Researcher: What surface of the target, dihydroneopterin aldolase from Oceanospirillales, does this antibody Fv cover?

Modeller: Mostly helices and neighbouring loops, where small and nonpolar side chains mix with glutamates and arginines. All structures and binding changes here are computed, and no measurement confirms them.

Researcher: Here is the target: MTPGHDSRDRIVIRNLQVPTLIGVYDFEREALQTLRMDLTLYTDIRAAGRSDDLADTLNYAAIAEAVVAFGAEARYELLEAFAEALCAELLVRFTADRLDMVLYKDGCIPGARGAELHLTRHRGGQADDRTEN

And the starting design, numbered sequentially along each chain: VH: DVQLQESGPSLVKPSQTLSLTCSVTGDSVSFGYWSWIRKFPGNRLEYMGYVSYDGSTYYNPSLKSRISITRDTSKNQYYLDLNSVTTEDTATYYCANGSLQYWGQGTLVTVSA VL: DIVLTQSPATLSVTPGNSVSLSCRASQSIDNFLHWYQQKSHESPRLLIKYSSTLESGIPSRFRGRGRGTRFRLSINSVETEDFGMYFCQQWLLKSRTFGGGTKLEIK

Predicted structure:
Amino acid sequence: MTPGHDSRDRIVIRNLQVPTLIGVYDFEREALQTLRMDLTLYTDIRAAGRSDDLADTLNYAAIAEAVVAFGAEARYELLEAFAEALCAELLVRFTADRLDMVLYKDGCIPGARGAELHLTRHRGGQADDRTEN
Amino acid sequence: DVQLQESGPSLVKPSQTLSLTCSVTGDSVSFGYWSWIRKFPGNRLEYMGYVSYDGSTYYNPSLKSRISITRDTSKNQYYLDLNSVTTEDTATYYCANGSLQYWGQGTLVTVSA
Amino acid sequence: DIVLTQSPATLSVTPGNSVSLSCRASQSIDNFLHWYQQKSHESPRLLIKYSSTLESGIPSRFRGRGRGTRFRLSINSVETEDFGMYFCQQWLLKSRTFGGGTKLEIK
Repeated sequence: MTPGHDSRDRIVIRNLQVPTLIGVYDFEREALQTLRMDLTLYTDIRAAGRSDDLADTLNYAAIAEAVVAFGAEARYELLEAFAEALCAELLVRFTADRLDMVLYKDGCIPGARGAELHLTRHRGGQADDRTEN
Repeated sequence: DVQLQESGPSLVKPSQTLSLTCSVTGDSVSFGYWSWIRKFPGNRLEYMGYVSYDGSTYYNPSLKSRISITRDTSKNQYYLDLNSVTTEDTATYYCANGSLQYWGQGTLVTVSA
Repeated sequence: DIVLTQSPATLSVTPGNSVSLSCRASQSIDNFLHWYQQKSHESPRLLIKYSSTLESGIPSRFRGRGRGTRFRLSINSVETEDFGMYFCQQWLLKSRTFGGGTKLEIK
């Protein structure tokens, strides 16, 4: 945790459409499905707010493009596996302290609107000097 | 395992259209992104563009409107057309997947009168 | 458009020694920089993605660092199989560009 960082500062991308191969059934392996996604990336925005410089904040157009490209290349069966892999990728690529993700797979359960997966992951010391364990 | 293989002519005359085919095995061109790259004499690489899973394209602005990248999902192939070639288009042409992890072997195309 | 400048253009080294190759971007690309190796008569091979993530099957003597506009590829204890061309490549949005390359050759 960086001193002076407001833990509530965040950038939110809502309703991002992510075409991907997802699911275990034969019909799911034959065509892309579009997942919907809400992302929340916790990051200190004070430097960018003072400088008005894109280099001092997260580039949410780059994040959105990265997510869509990841989905287009992905071939996961489980929503959980897709989400884990994507979160790990985003936390390596961006300077967010924490990522909240909500994935929506609509229409996958008879009688229900669909399934949702909610997860939170931190850019932990796992990417840094936490290897002294 | 994904494999890509370029095919097409090795010699093209100036002002003609260079047309290449990439055959894909181990994956489907119906999914993901599919790229063309070229390497000039002197070892400079240039990313040319891609065609995506939904048929949308991106082209390097330096190639302007000369380039077309298309696909045929029934043959699991995608194609490069480069119009109005000059000797400056002499290069080794590679096909590759969207993340540029899997590349074809490359095919040398010479543009000469 | 984003320009990647690699230096030096040629680097001569005795096997067993270590080297560092530089790539500079004309504007910030965060960590969206990738490193490729290409040996004579071969296709480019991905070594490192996103500045510092080693691709599966690549020897640990390869290491990438950098963020923003300045990036380096290090090779510890160069082996004879490491000689060839090295390219950096950016993929920030839809734009993709390669650096001019560094030739690593035996001294």

Take F to Y at heavy position 31 with N to Y at light position 31. Which binds more tightly, this variant or the starting design?

Modeller: The starting design is predicted to, by far. Heavy F31 lies against target L21, A31, L32 and R75, while light N31 hydrogen-bonds to the backbone of target V92 and R93. The variant has no reliable pose, so neither tyrosine can be singled out.

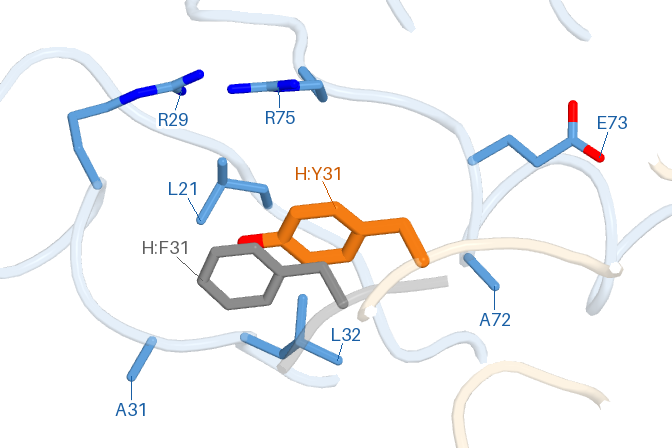
F to Y at heavy position 31 near target L21, L32 and R75, with the old side chain gray, the new orange and the target blue. In every panel, a dashed line is a polar contact in that particular model; the text follows the consensus of the predictions, so the two can differ.

Researcher: Do D to S at heavy position 27 and Y to K at heavy position 33 enhance affinity?

Modeller: No, predicted affinity is greatly diminished. Heavy D27 forms a salt bridge with target R75, and heavy Y33 covers target A69 and A72, with a backbone hydrogen bond to E73. The variant's placement is uncertain, but losing both a charge pair and a ring over alanines is plausibly costly.

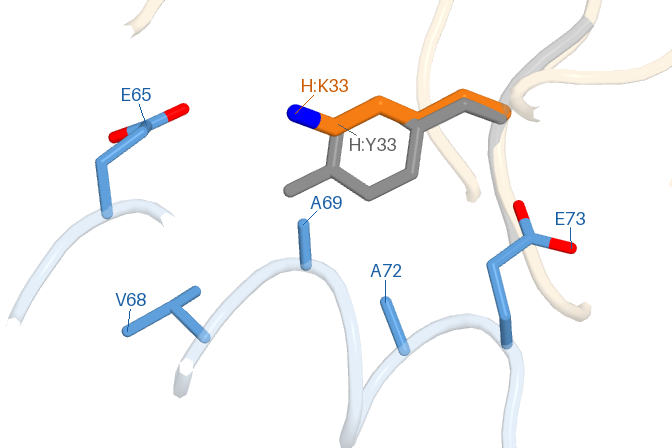
Y to K at heavy position 33, laid onto the earlier design's pose, near target A69, A72 and E73.

Researcher: How does S to W at light position 52 alter recognition?

Modeller: Predicted recognition worsens. The serine, in CDR-L2, has no stable target contact, and the tryptophan variant cannot be placed reliably, so contacts don't explain it.

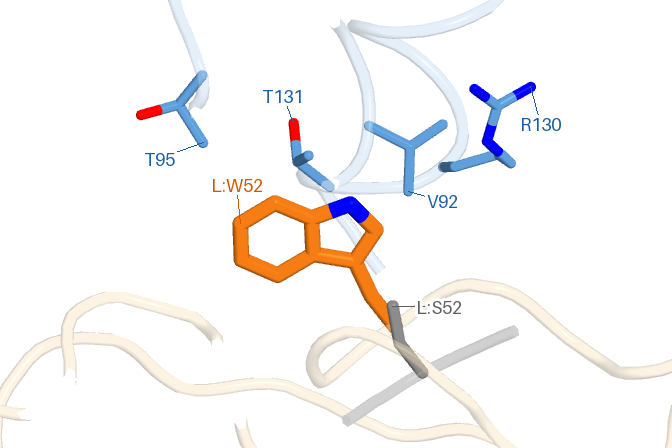
S to W at light position 52 near target V92, T95 and R130.

Researcher: Would D to W at heavy position 27 with F to I at heavy position 31 be a step backward?

Modeller: Yes, modelled binding worsens. Both original CDR-H1 residues touch target R75. Removing the acid and the phenyl ring may weaken that hold, though no dependable pose shows it.

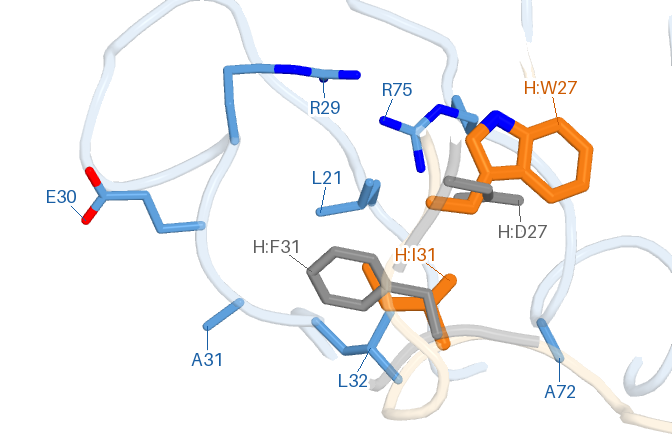
D to W at heavy position 27 and F to I at heavy position 31, near target L21, L32 and R75.

Researcher: Does S to R at heavy position 30 reduce binding?

Modeller: No, it increases predicted binding. The serine has no lasting contact, whereas arginine hydrogen-bonds to the backbone of target E30, probably thanks to its reach. Heavy Y33 also settles against target E73. This variant becomes the working design.

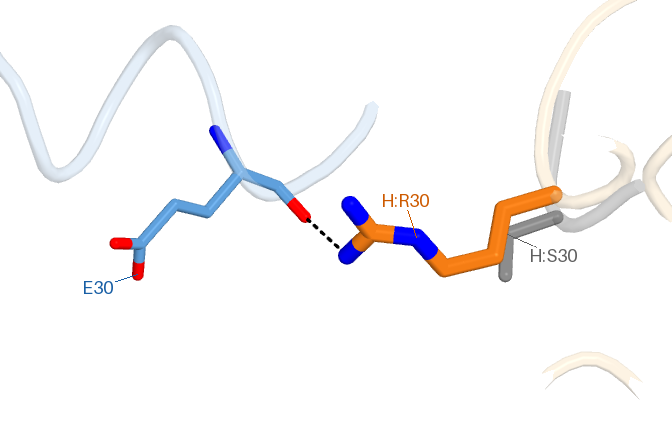
S to R at heavy position 30 beside target E30.

Researcher: Compare Y to K at heavy position 33 plus L to M at light position 93 with the working design. Which binds more tightly?

Modeller: The working design, by a wide predicted margin. Heavy Y33 rests on target A69, A72 and E73, and light L93 on target A62 and E65. The variant's pose is unresolved. Both variants with heavy K33 fare badly, suggesting that lysine replaces the ring poorly, but neither isolates it.

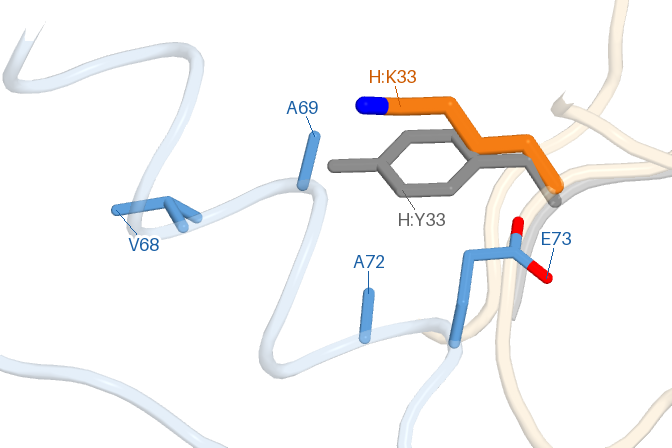
Y to K at heavy position 33 near target V68, A69, A72 and E73.

Researcher: Do G to N at heavy position 98 and D to S at light position 30 enhance affinity?

Modeller: No, computed affinity is diminished. Heavy G98, in CDR-H3, only grazes target E73, as light D30 does target R93. With no trustworthy pose for the variant, the cause stays open.

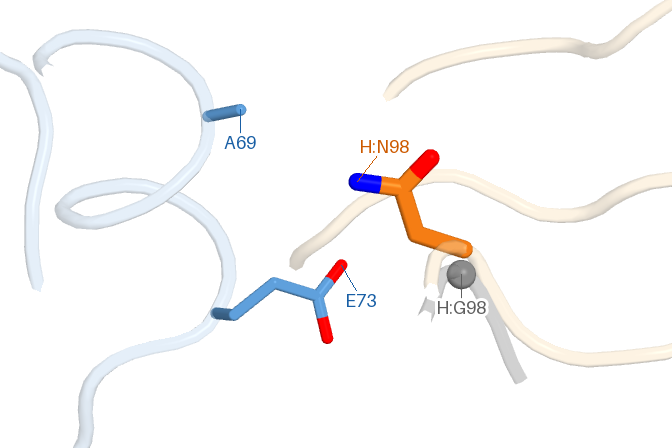
G to N at heavy position 98 near target A69 and E73.

Researcher: How does S to T at light position 52 alter recognition?

Modeller: Predicted recognition is essentially unchanged. Neither small hydroxyl side chain keeps hold of the target, and the serine stays.

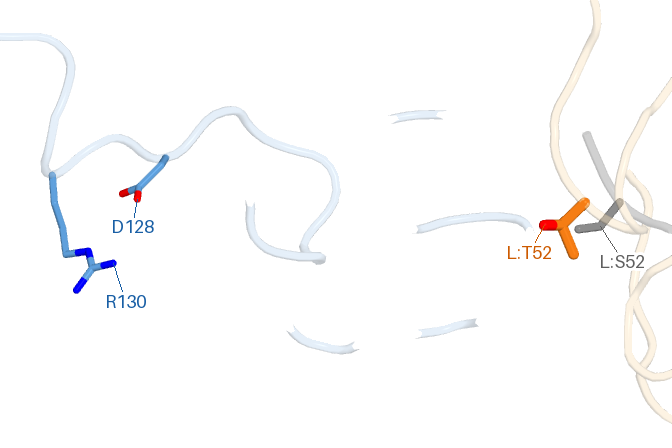
S to T at light position 52 near target D128 and R130.

Researcher: Would Y to W at light position 50 with S to W at light position 52 be a step backward?

Modeller: No, it is a predicted step forward, and both edits join the working design. Light Y50 hydrogen-bonds to target E89 and R93; W50 keeps the E89 bond and leans on R93. Light W52 reaches target T95 and R130, and light K49 gains a salt bridge with target E89, although light L93 leaves target A62 and light K94 leaves target E65. Since W52 alone fares worse in the starting design, its value seems to depend on context, perhaps the neighbouring tryptophan.

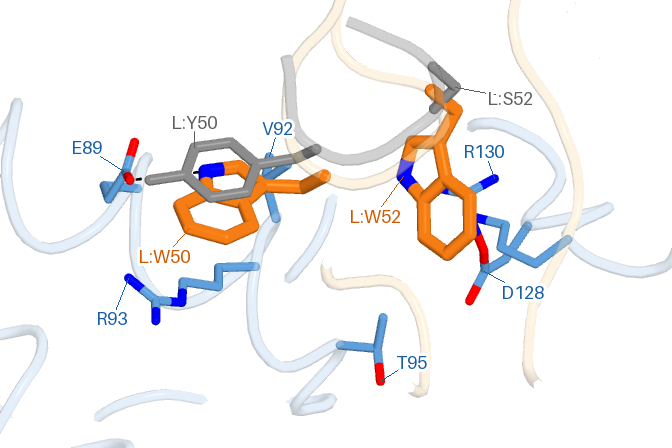
Y to W at light position 50 and S to W at light position 52, near target E89, R93, T95 and R130.

Researcher: Do W to Q at light position 50 and T to M at light position 53 reduce binding?

Modeller: Yes, they reduce predicted binding. Light Q50 still bonds to target E89 and touches V92 and R93, but M53 only brushes target V92, where threonine sat against it. Light K49 loses target E89 and light W52 loses target T95. New contacts from light N31 and L93 apparently don't compensate.

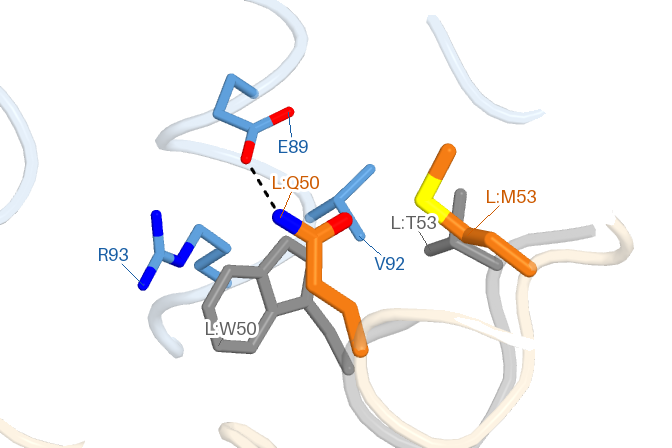
W to Q at light position 50 and T to M at light position 53, near target E89, V92 and R93.

Researcher: Take D to G at heavy position 27 with F to L at light position 32. Does this variant or the working design bind more tightly?

Modeller: The working design is expected to bind far more tightly. Glycine gives up the salt bridge with target R75, and light L32 merely skims target R93, where phenylalanine met target F94. Heavy F31 also slips off target A31 and R75, and heavy Y33 loses its backbone bond to target E73, suggesting that CDR-H1 loosens broadly.

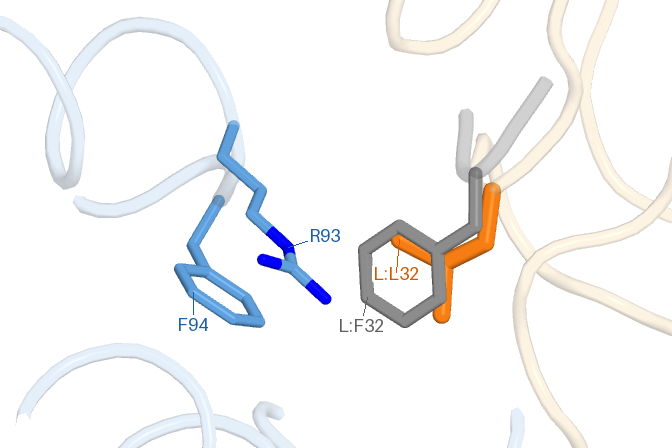
F to L at light position 32 near target R93 and F94.

Researcher: Does F to W at heavy position 31 enhance affinity?

Modeller: No, predicted affinity is comparable. Tryptophan keeps target L21, A31, L32 and R75 and adds E30, so the patch seems to accept a larger ring without rewarding it. Phenylalanine stays.

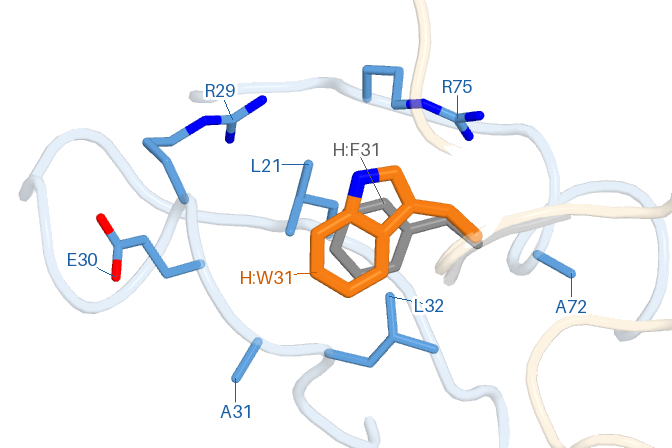
F to W at heavy position 31 near target L21, E30, A31, L32 and R75.

Researcher: How do Y to W at heavy position 33 and K to E at light position 49 alter recognition?

Modeller: Modelled recognition worsens. Heavy W33 keeps target A69 and E73 but loses A72 and the backbone bond. Light E49, in the framework, forfeits the salt bridge with target E89 and may repel it. Light W50 also loses its bond to E89, and W52 leaves target T95. New hydrogen bonds from heavy G98 and S99 to target E73 seem insufficient.

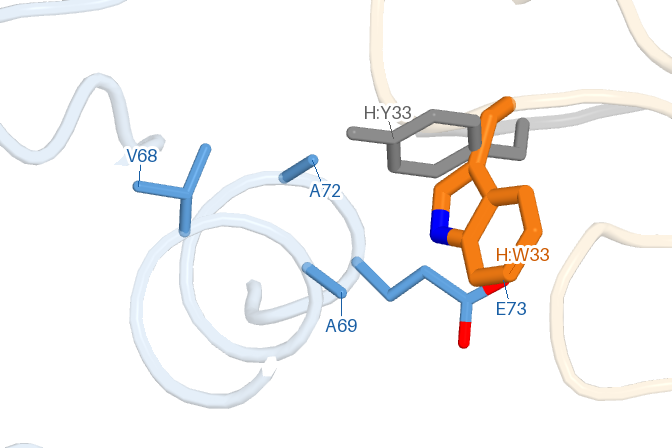
Y to W at heavy position 33 near target A69, A72 and E73.

Researcher: Would N to F at light position 31 with F to E at light position 32 be a step backward?

Modeller: No, the prediction is a step forward, and both edits are kept. Light F31 trades asparagine's bond to the backbone of target R93 for contact with R93 and R130, while light E32 trades target F94 for a salt bridge with R93. A ring and an acid plausibly complement these arginines. Heavy F31 gains target E30 and light W52 shifts from target T95 to V92, though light K49 and W50 lose their polar links to target E89.

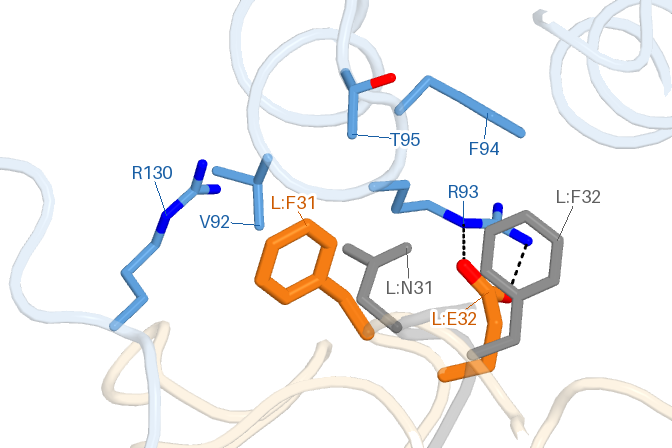
N to F at light position 31 and F to E at light position 32, near target R93, F94 and R130.

Researcher: Which design is best overall?

Modeller: That last variant, with heavy R30 and light F31, E32, W50 and W52. Its modelled interface is confident, and it is predicted to bind far better than the start.

Its sequence is: VH: DVQLQESGPSLVKPSQTLSLTCSVTGDSVRFGYWSWIRKFPGNRLEYMGYVSYDGSTYYNPSLKSRISITRDTSKNQYYLDLNSVTTEDTATYYCANGSLQYWGQGTLVTVSA VL: DIVLTQSPATLSVTPGNSVSLSCRASQSIDFELHWYQQKSHESPRLLIKWSWTLESGIPSRFRGRGRGTRFRLSINSVETEDFGMYFCQQWLLKSRTFGGGTKLEIK

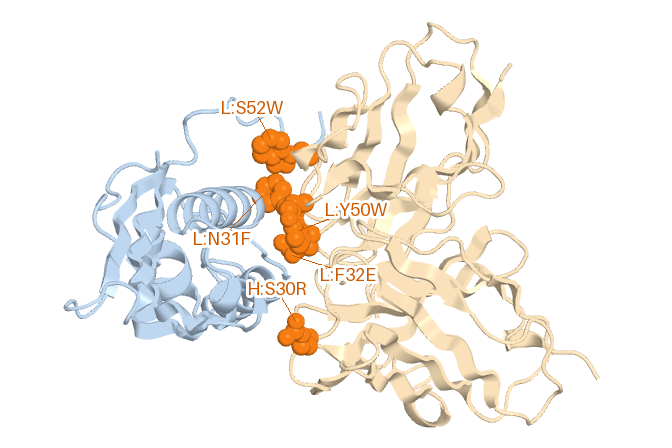
The whole final complex, with the target pale blue, the binder pale orange and side chains that differ from the start as orange spheres.

Researcher: What does this target want from a binder?

Modeller: On the heavy chain, the predictions favor an acid at 27 for target R75, arginine at 30 for target E30, phenylalanine or tryptophan at 31 against target L21 and L32, and tyrosine at 33 over target A69, A72 and E73. On the light chain, they favor phenylalanine at 31 with glutamate at 32 around target R93 and R130, and tryptophans at 50 and 52 together, spanning target E89, V92, R93 and R130.

They disfavor light W52 added alone. They also argue against removing heavy D27, putting lysine at heavy 33 or placing an acid at light 49, though those edits appear only in pairs, so the blame is inferred.